Designing a minibinder against a glyoxalase-family protein

A histidine sits partway along an accessible strand of the target, a glyoxalase/bleomycin resistance protein/dioxygenase from Pseudomonadota, with a leucine and a second histidine nearby. The binder facing this site is an 84-residue minibinder. All structures and binding outcomes here are computed rather than measured.

Target sequence: MLVPPGFHTVTPYLVVDGAARLIDFLVQGLGGSEELRHVDGDIVAHAQVRLGDSMLMLCDATPAWPATPCALYLYVDDADAAMARAVAAGATVIMEVGDKPYGDRQGGVRDPGGNVWWLSQRLVDGPY

Starting binder sequence: SKFEVTIIFNPDKEHDSGLIRALEYLRNNMPKDVVEIAEYAAEVIKAGKELTEEDYESYEDLGYEVKVKKLSDNRVSVSIYKIR

Predicted complex (target, then binder):
């Protein structure tokens, strides 16, 4: 099986209304790095944003491929700082940051594209 | 038809897997001219040379406008507009 370097066997592909706005959020709110954007007419036909070791692909929704919100788990170094940064960039809080019984300090936000992000800081070394 | 493609190059990254994937997307989805513009940029930046908009003057007759911008973190943004 061939997987391009920097990608994983499962790689998220986000389909949203307002992909340009979502790219801004990924970069400013979550610390992503934009690497490719293809705009066709008024829509983002394809874009690639790197978050840590993972690539996200995304596009604007169309009538043929409507918005398909998802939920993503993002490991972070500091859950409180990550939550504050995401909110400052336009996310809304859906779960206040707090310590969880499975060894994470975690909060949840909804991004401008309608996706859920669980921002999770591992407090323990090792497996769940 | 009109379009815009932006590729971000990182001259500090010896192995840029994101760039490799971006170029593969262009080869599969965009006109040969766009691929040529992007691959030349990759070559110039890998060689440690300065990429300039003058390098692309010949593409104006084909309906392209190419903008080159150095980002604050030393990365290089190349935007390719098909205006006709």
């Amino acid at each position: 099986m061939l997987v391009p370097p920097g990608f994983h066997t499962v790689t998220p592909y986000l389909v949203v209304d307002g992909a340009a706005r979502l790219i801004d959020f990924l970069v400013q709110g979550l610390g992503g790095s934009e690497e490719l954007r293809h705009v066709d007419g008024d829509i983002v036909a394809h874009a690639q944003v790197r978050l840590g070791d993972s690539m996200l692909m995304l596009c604007d929704a169309t009538p043929a491929w409507p918005a398909t919100p998802c939920a993503l788990y993002l490991y972070v170094d500091d859950a409180d700082a990550a939550m504050a940064r995401a909110v400052a960039a336009g996310a809304t809080v859906i779960m206040e940051v707090g310590d969880k019984p499975y060894g994470d300090r975690q909060g949840g936000v909804r991004d401008p594209g309608g996706n859920v992000w669980w921002l999770s800081q591992r407090l323990v070394d090792g497996p769940y | 038809s009109k379009f815009e493609v932006t590729i971000i190059f990182n001259p500090d990254k010896e192995h840029d897997s994101g760039l490799i994937r971006a170029l593969e997307y262009l080869r599969n989805n965009m006109p040969k001219d766009v691929v040529e513009i992007a691959e030349y940029a990759a070559e110039v930046i890998k060689a440690g040379k300065e990429l300039t908009e003058e390098d692309y003057e010949s593409y104006e007759d084909l309906g392209y406008e190419v903008k080159v911008k150095k980002l604050s973190d030393n990365r290089v943004s190349v935007s390719i507009y098909k205006i006709r």

In the starting model, the binder's first strand pairs with the target's strand, making backbone hydrogen bonds from Glu4, Thr6 and Ile8 to target Val39, Arg37 and Glu35, respectively. Its first helix lies across the target's Leu36, His38 and His46 and reaches a target loop carrying Pro5 and Phe7.

In the first trial, asparagine in place of Arg21, on the binder's first helix, is a predicted gain for binding. Both side chains rest against target Phe7, but asparagine adds a hydrogen bond to the backbone of target Pro5. Its short amide seems to fit this loop well, although binder Arg75 loses a hydrogen bond to target Glu34. The edit is carried forward.

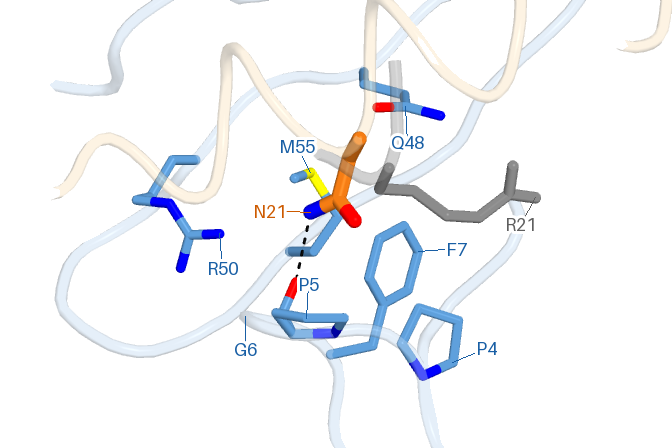
Asparagine (orange) in place of Arg21 (gray), with target residues including Pro5, Gly6 and Phe7 in blue. Only one of the repeated predictions is pictured each time, with dashes for its possible hydrogen bonds; the text counts only contacts that most of the models share.

Taken alone, threonine in place of Tyr25 may well bind far less tightly than the best design so far, by the prediction. This helix tyrosine lies against target Leu36, His38 and His46 and hydrogen-bonds to His38. Threonine is probably too short to span that patch, and the binder can no longer be placed reliably.

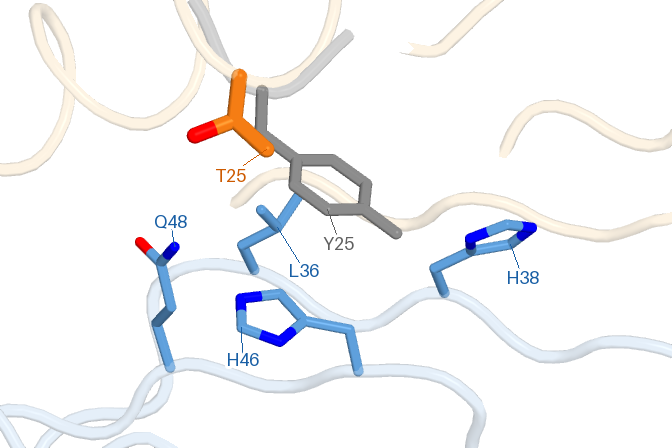
Threonine in place of Tyr25, with target Leu36, His38, His46 and Gln48.

Next comes phenylalanine in place of Tyr25, and modelled binding worsens sharply. The ring remains and only the hydroxyl goes, yet no convincing complex forms. That suggests the hydrogen bond to target His38 matters in addition to the aromatic packing.

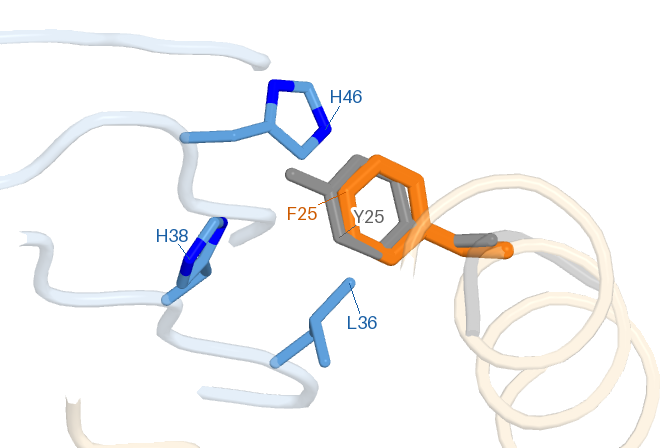
Phenylalanine in place of Tyr25, beside target Leu36, His38 and His46.

As for valine in place of Tyr25, the binder ends up with much worse predicted binding. Its position on the target becomes uncertain. Valine is hydrophobic, like target Leu36, but presumably lacks the reach and the polar tip that tyrosine offers the histidines.

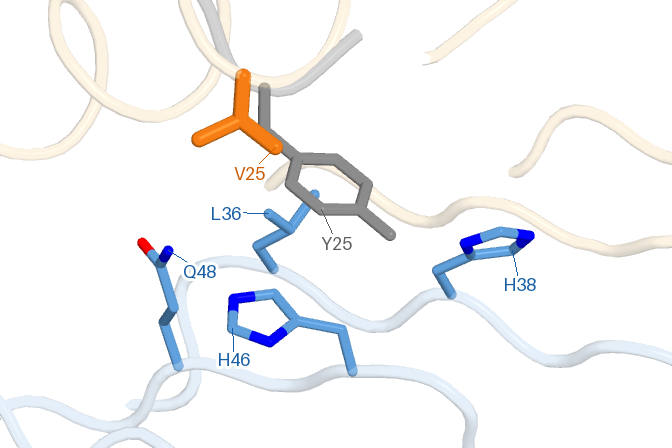
Valine in place of Tyr25, near target Leu36, His38 and His46.

For glutamine in place of Tyr25, the computed consequence for complex formation is a large loss. Again there is no dependable bound arrangement. Glutamine can form hydrogen bonds, but a flexible amide apparently cannot stand in for a hydroxyl held on a broad, rigid ring. Tyr25 stays.

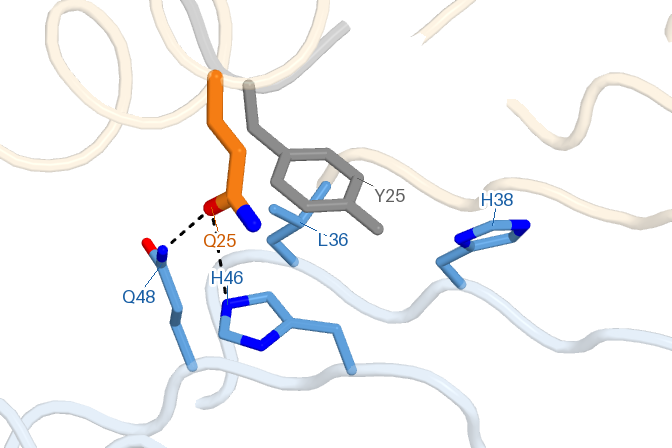
Glutamine in place of Tyr25, with target Leu36, His38, His46 and Gln48.

With isoleucine in place of Ala22, the expected affinity is about the same. Alanine, on the first helix, touches target Leu36, and isoleucine reaches target Glu35 as well. The extra contact brings no clear benefit, so alanine is kept.

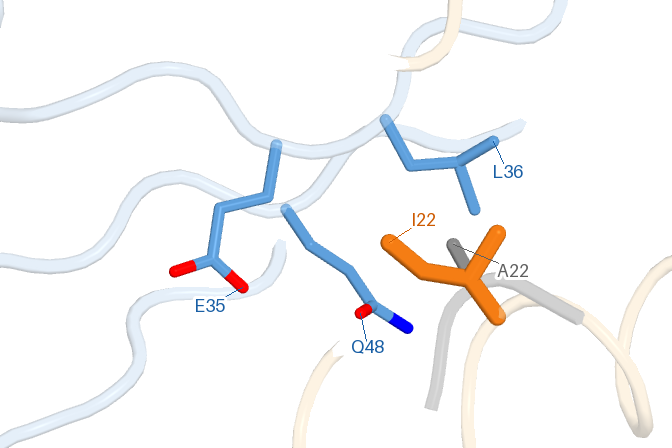
Isoleucine in place of Ala22, near target Glu35, Leu36 and Gln48.

Glutamate in place of Ile7, on the first strand, is a large predicted loss for binding. Isoleucine only grazes target Glu35 and Leu36, yet the variant has no trustworthy docking position. A negative charge near Glu35 may be repelled, or losing a hydrophobic side chain may unsettle the binder's fold.

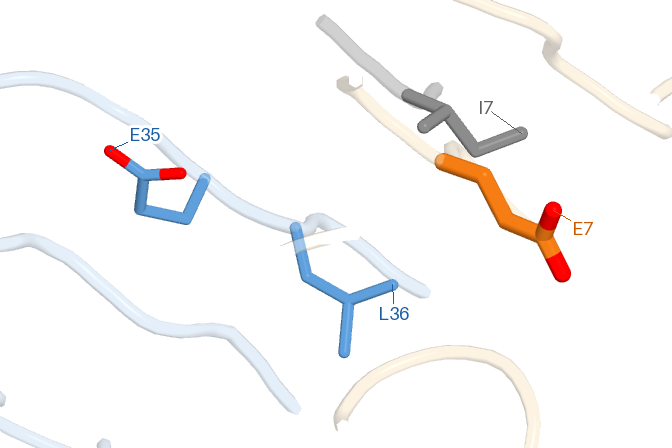
Glutamate in place of Ile7, alongside target Glu35 and Leu36.

On its own, serine in place of Met30 is expected to bind far less tightly than the best design so far. Methionine reaches from a binder loop to target His38, whereas serine makes no lasting contact. A new contact between binder Lys2 and target Gly41 evidently does not make up for the lost cover over the histidine.

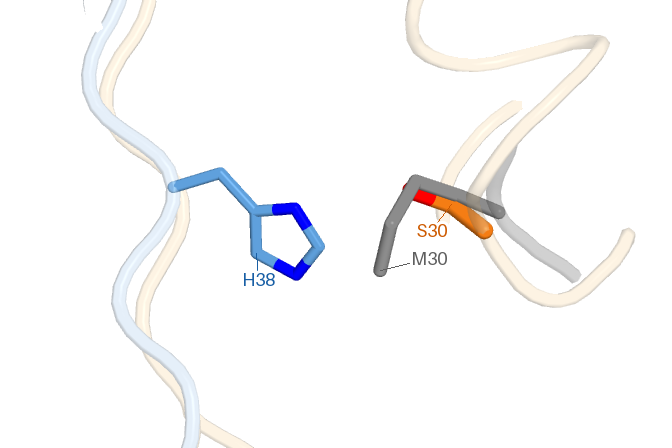
Serine in place of Met30, with target His38.

When the edit is aspartate in place of Glu4, predicted binding holds. The backbone hydrogen bond to target Val39 survives, and aspartate also nestles against that valine. The strand pairing seems to be what counts here, and the edit is not kept.

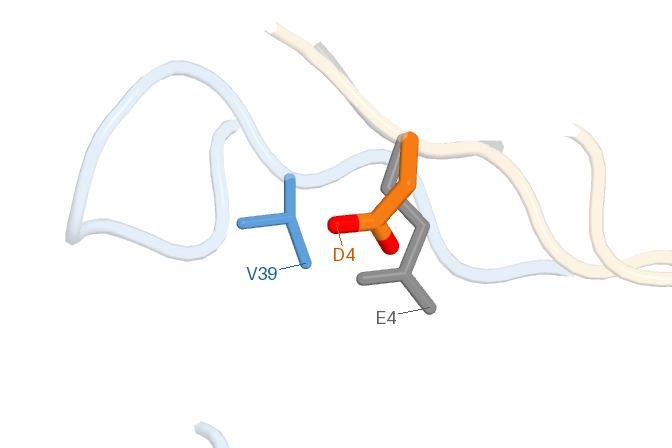
Aspartate in place of Glu4, opposite target Val39.

As for glycine in place of Ile8, the binder ends up binding far better in the model. This first-strand position keeps its backbone hydrogen bond to target Glu35 and gives up its packing there. Meanwhile binder Arg75 settles against target Ser33 and regains its hydrogen bond to the backbone of target Glu34. Glycine usually destabilizes a strand, but removing the bulk here may let the proteins seat more closely. The edit is carried forward with Asn21.

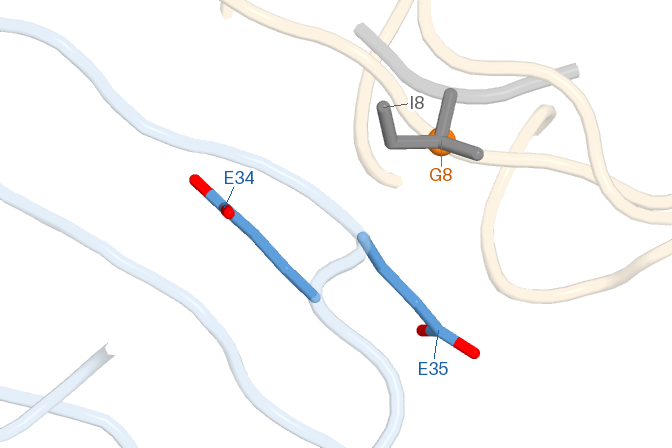
Glycine in place of Ile8, beside target Glu34 and Glu35.

Glutamate in place of Ser17 makes no real difference to computed complex formation. Either residue, at this spot on the first helix, leans on target Pro5. The added length and charge find no new partner, and serine remains.

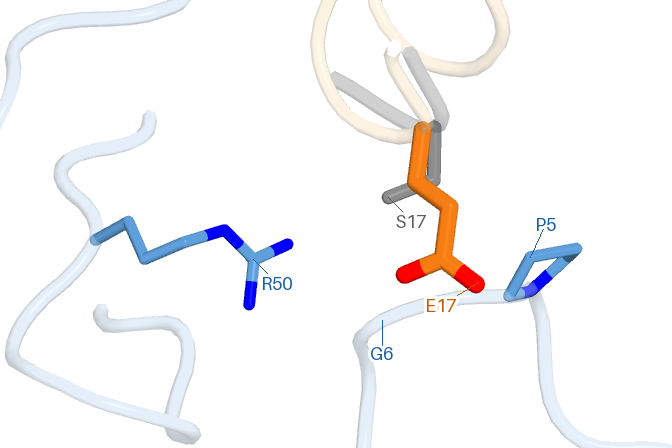
Glutamate in place of Ser17, near target Pro5, Gly6 and Arg50.

With tyrosine in place of Met30, the predicted affinity is much lower. Methionine lies against target His38, but the tyrosine variant yields no reliable complex. Since both a small polar residue and a large aromatic one do badly, the position may need methionine's flexible, nonpolar chain.

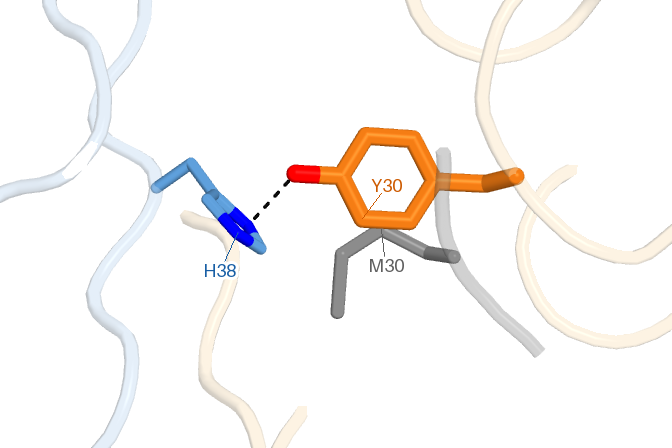
Tyrosine in place of Met30, next to target His38.

Phenylalanine in place of Leu26, on the first helix, is a modelled loss for binding. Leucine only brushes target Leu36, while phenylalanine makes fuller contact with it. The contacts do not explain the loss, though the larger ring might crowd its neighbours within the binder.

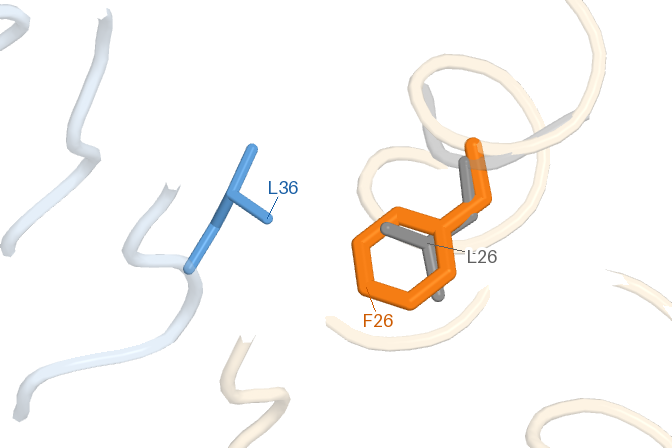
Phenylalanine in place of Leu26, with target Leu36.

Taken alone, valine in place of Ala22 is predicted to bind less tightly than the best design so far. Valine touches target Glu35 as well as Leu36, but binder Val5 loses contact with target His38, and binder Lys2 loses the backbone hydrogen bond it has by now formed with target Gly41. Bulk alone is a doubtful explanation, because the larger isoleucine is tolerated, albeit in a design that still has Ile8.

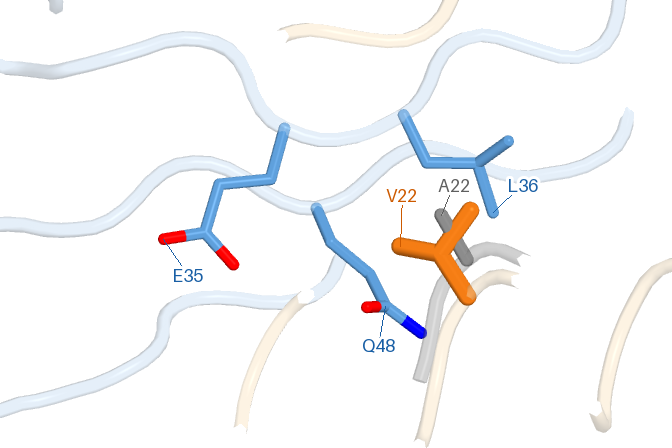
Valine in place of Ala22, near target Glu35, Leu36 and Gln48.

The next edit is lysine in place of Glu4, and computed binding holds. Glutamate by this stage rests against target Val39; lysine drops that contact but preserves the backbone hydrogen bond. Tolerance of a reversed charge supports a mainly backbone role for this position. Glu4 stays.

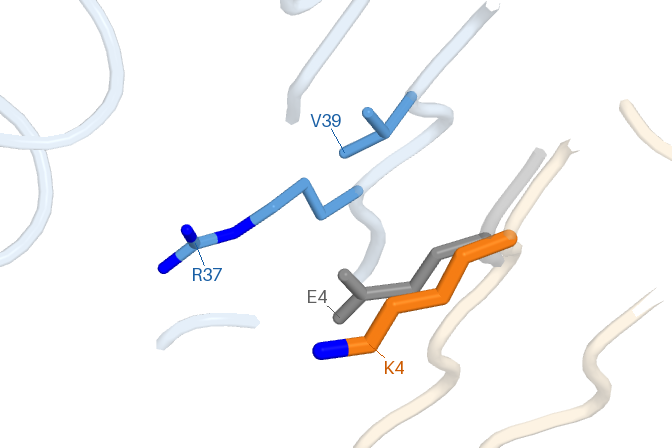
Lysine in place of Glu4, opposite target Arg37 and Val39.

As for methionine in place of Arg75, on the third strand, the binder ends up with far worse predicted binding. Arginine lies along target Ser33 and hydrogen-bonds to the backbone of target Glu34. Methionine scarcely reaches Ser33 and has no side-chain donor for that bond, which likely accounts for the drop.

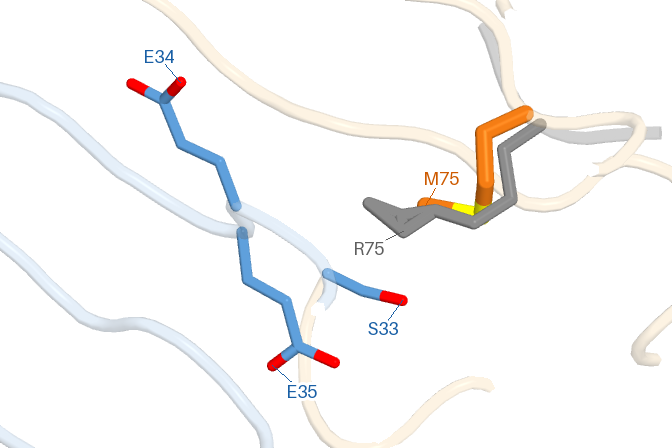
Methionine in place of Arg75, with target Ser33, Glu34 and Glu35.

For threonine in place of Arg75, the modelled effect on complex formation is a large loss. Threonine has a donor but seems too short to use it, only skimming target Ser33. The Lys2 bond to target Gly41 and the Val5 contact with target His38 also disappear, suggesting a shift along the paired strands.

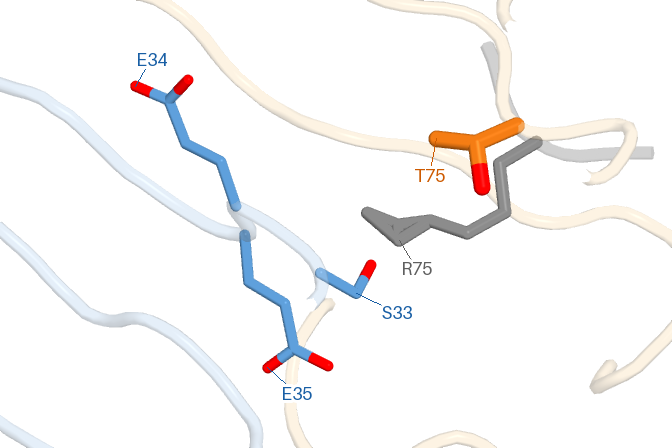
Threonine in place of Arg75, near target Ser33, Glu34 and Glu35.

With lysine in place of Tyr81, also on the third strand, the predicted affinity is higher. Neither residue stays in touch with the target, and binder Glu4 loses its packing against target Val39, so the contacts do not explain the gain. An indirect effect on the binder's fold or overall charge is possible. The edit is carried forward.

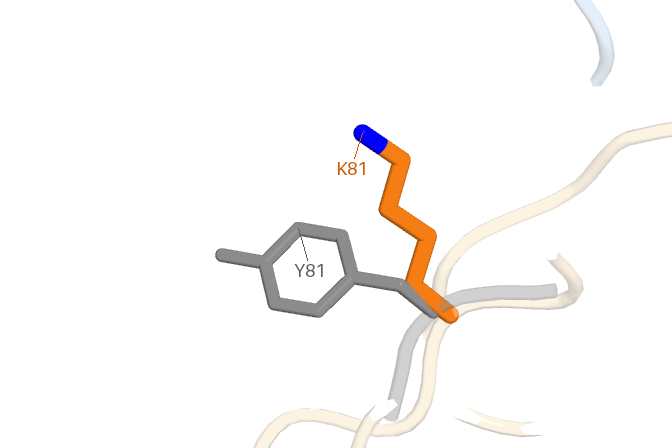
Lysine in place of Tyr81, with no target residue close enough to be drawn.

Isoleucine in place of Thr6 is binding-neutral in the prediction. It retains the first strand's backbone hydrogen bond to target Arg37 and adds packing against that residue. Both side chains are beta-branched and suit a strand, which may be why they perform alike. Threonine is kept.

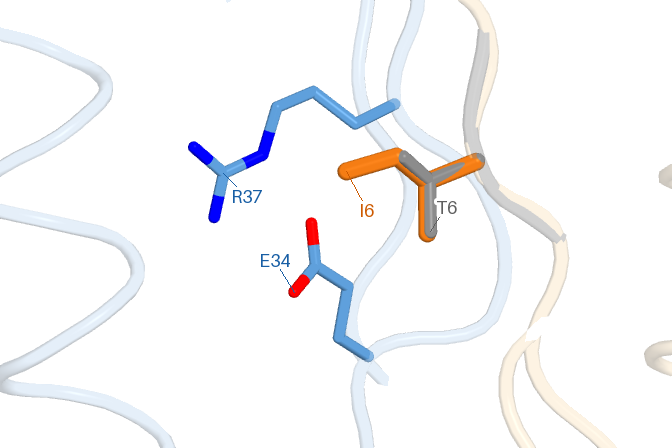
Isoleucine in place of Thr6, beside target Glu34 and Arg37.

The best design overall has glycine in place of Ile8, asparagine in place of Arg21 and lysine in place of Tyr81. It is predicted to bind far better than the start, and its interface is modelled with confidence.

Final binder sequence: SKFEVTIGFNPDKEHDSGLINALEYLRNNMPKDVVEIAEYAAEVIKAGKELTEEDYESYEDLGYEVKVKKLSDNRVSVSIKKIR

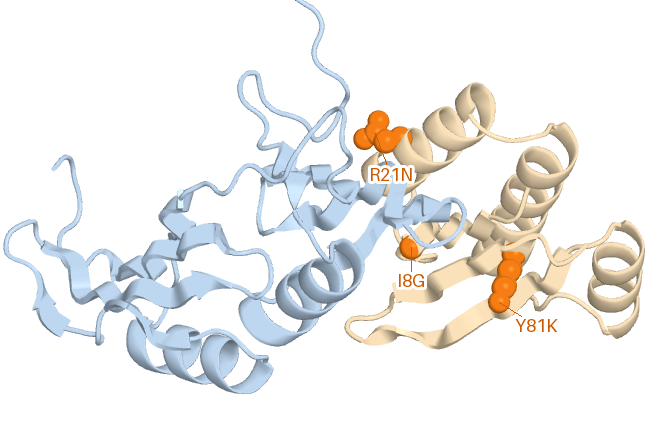
The whole final complex, with the target in pale blue, the binder in pale orange and the side chains that differ from the start as orange spheres.

The predictions favor a binder that pairs a strand with this target, using the backbone at positions 2, 4, 6 and 8 to meet target Gly41, Val39, Arg37 and Glu35. Positions 4 and 6 accept the side chains tried, while position 8 does much better as glycine than as isoleucine. Around the target's His38, they favor Tyr25, with both its ring and its hydroxyl, and the flexible, nonpolar Met30. They also favor side chains of suitable length for hydrogen-bonding to the target's backbone: a short amide at 21 for Pro5 and a long arginine at 75 for Glu34. Away from the interface, lysine is preferred to tyrosine at 81.

The changes to avoid, on these predictions, are replacing binder Tyr25, Met30 or Arg75, and putting glutamate at 7, phenylalanine at 26 or valine at 22. Extra contact alone is a poor guide here, since added packing at binder positions 4, 6, 22 and 26 brings no predicted gain.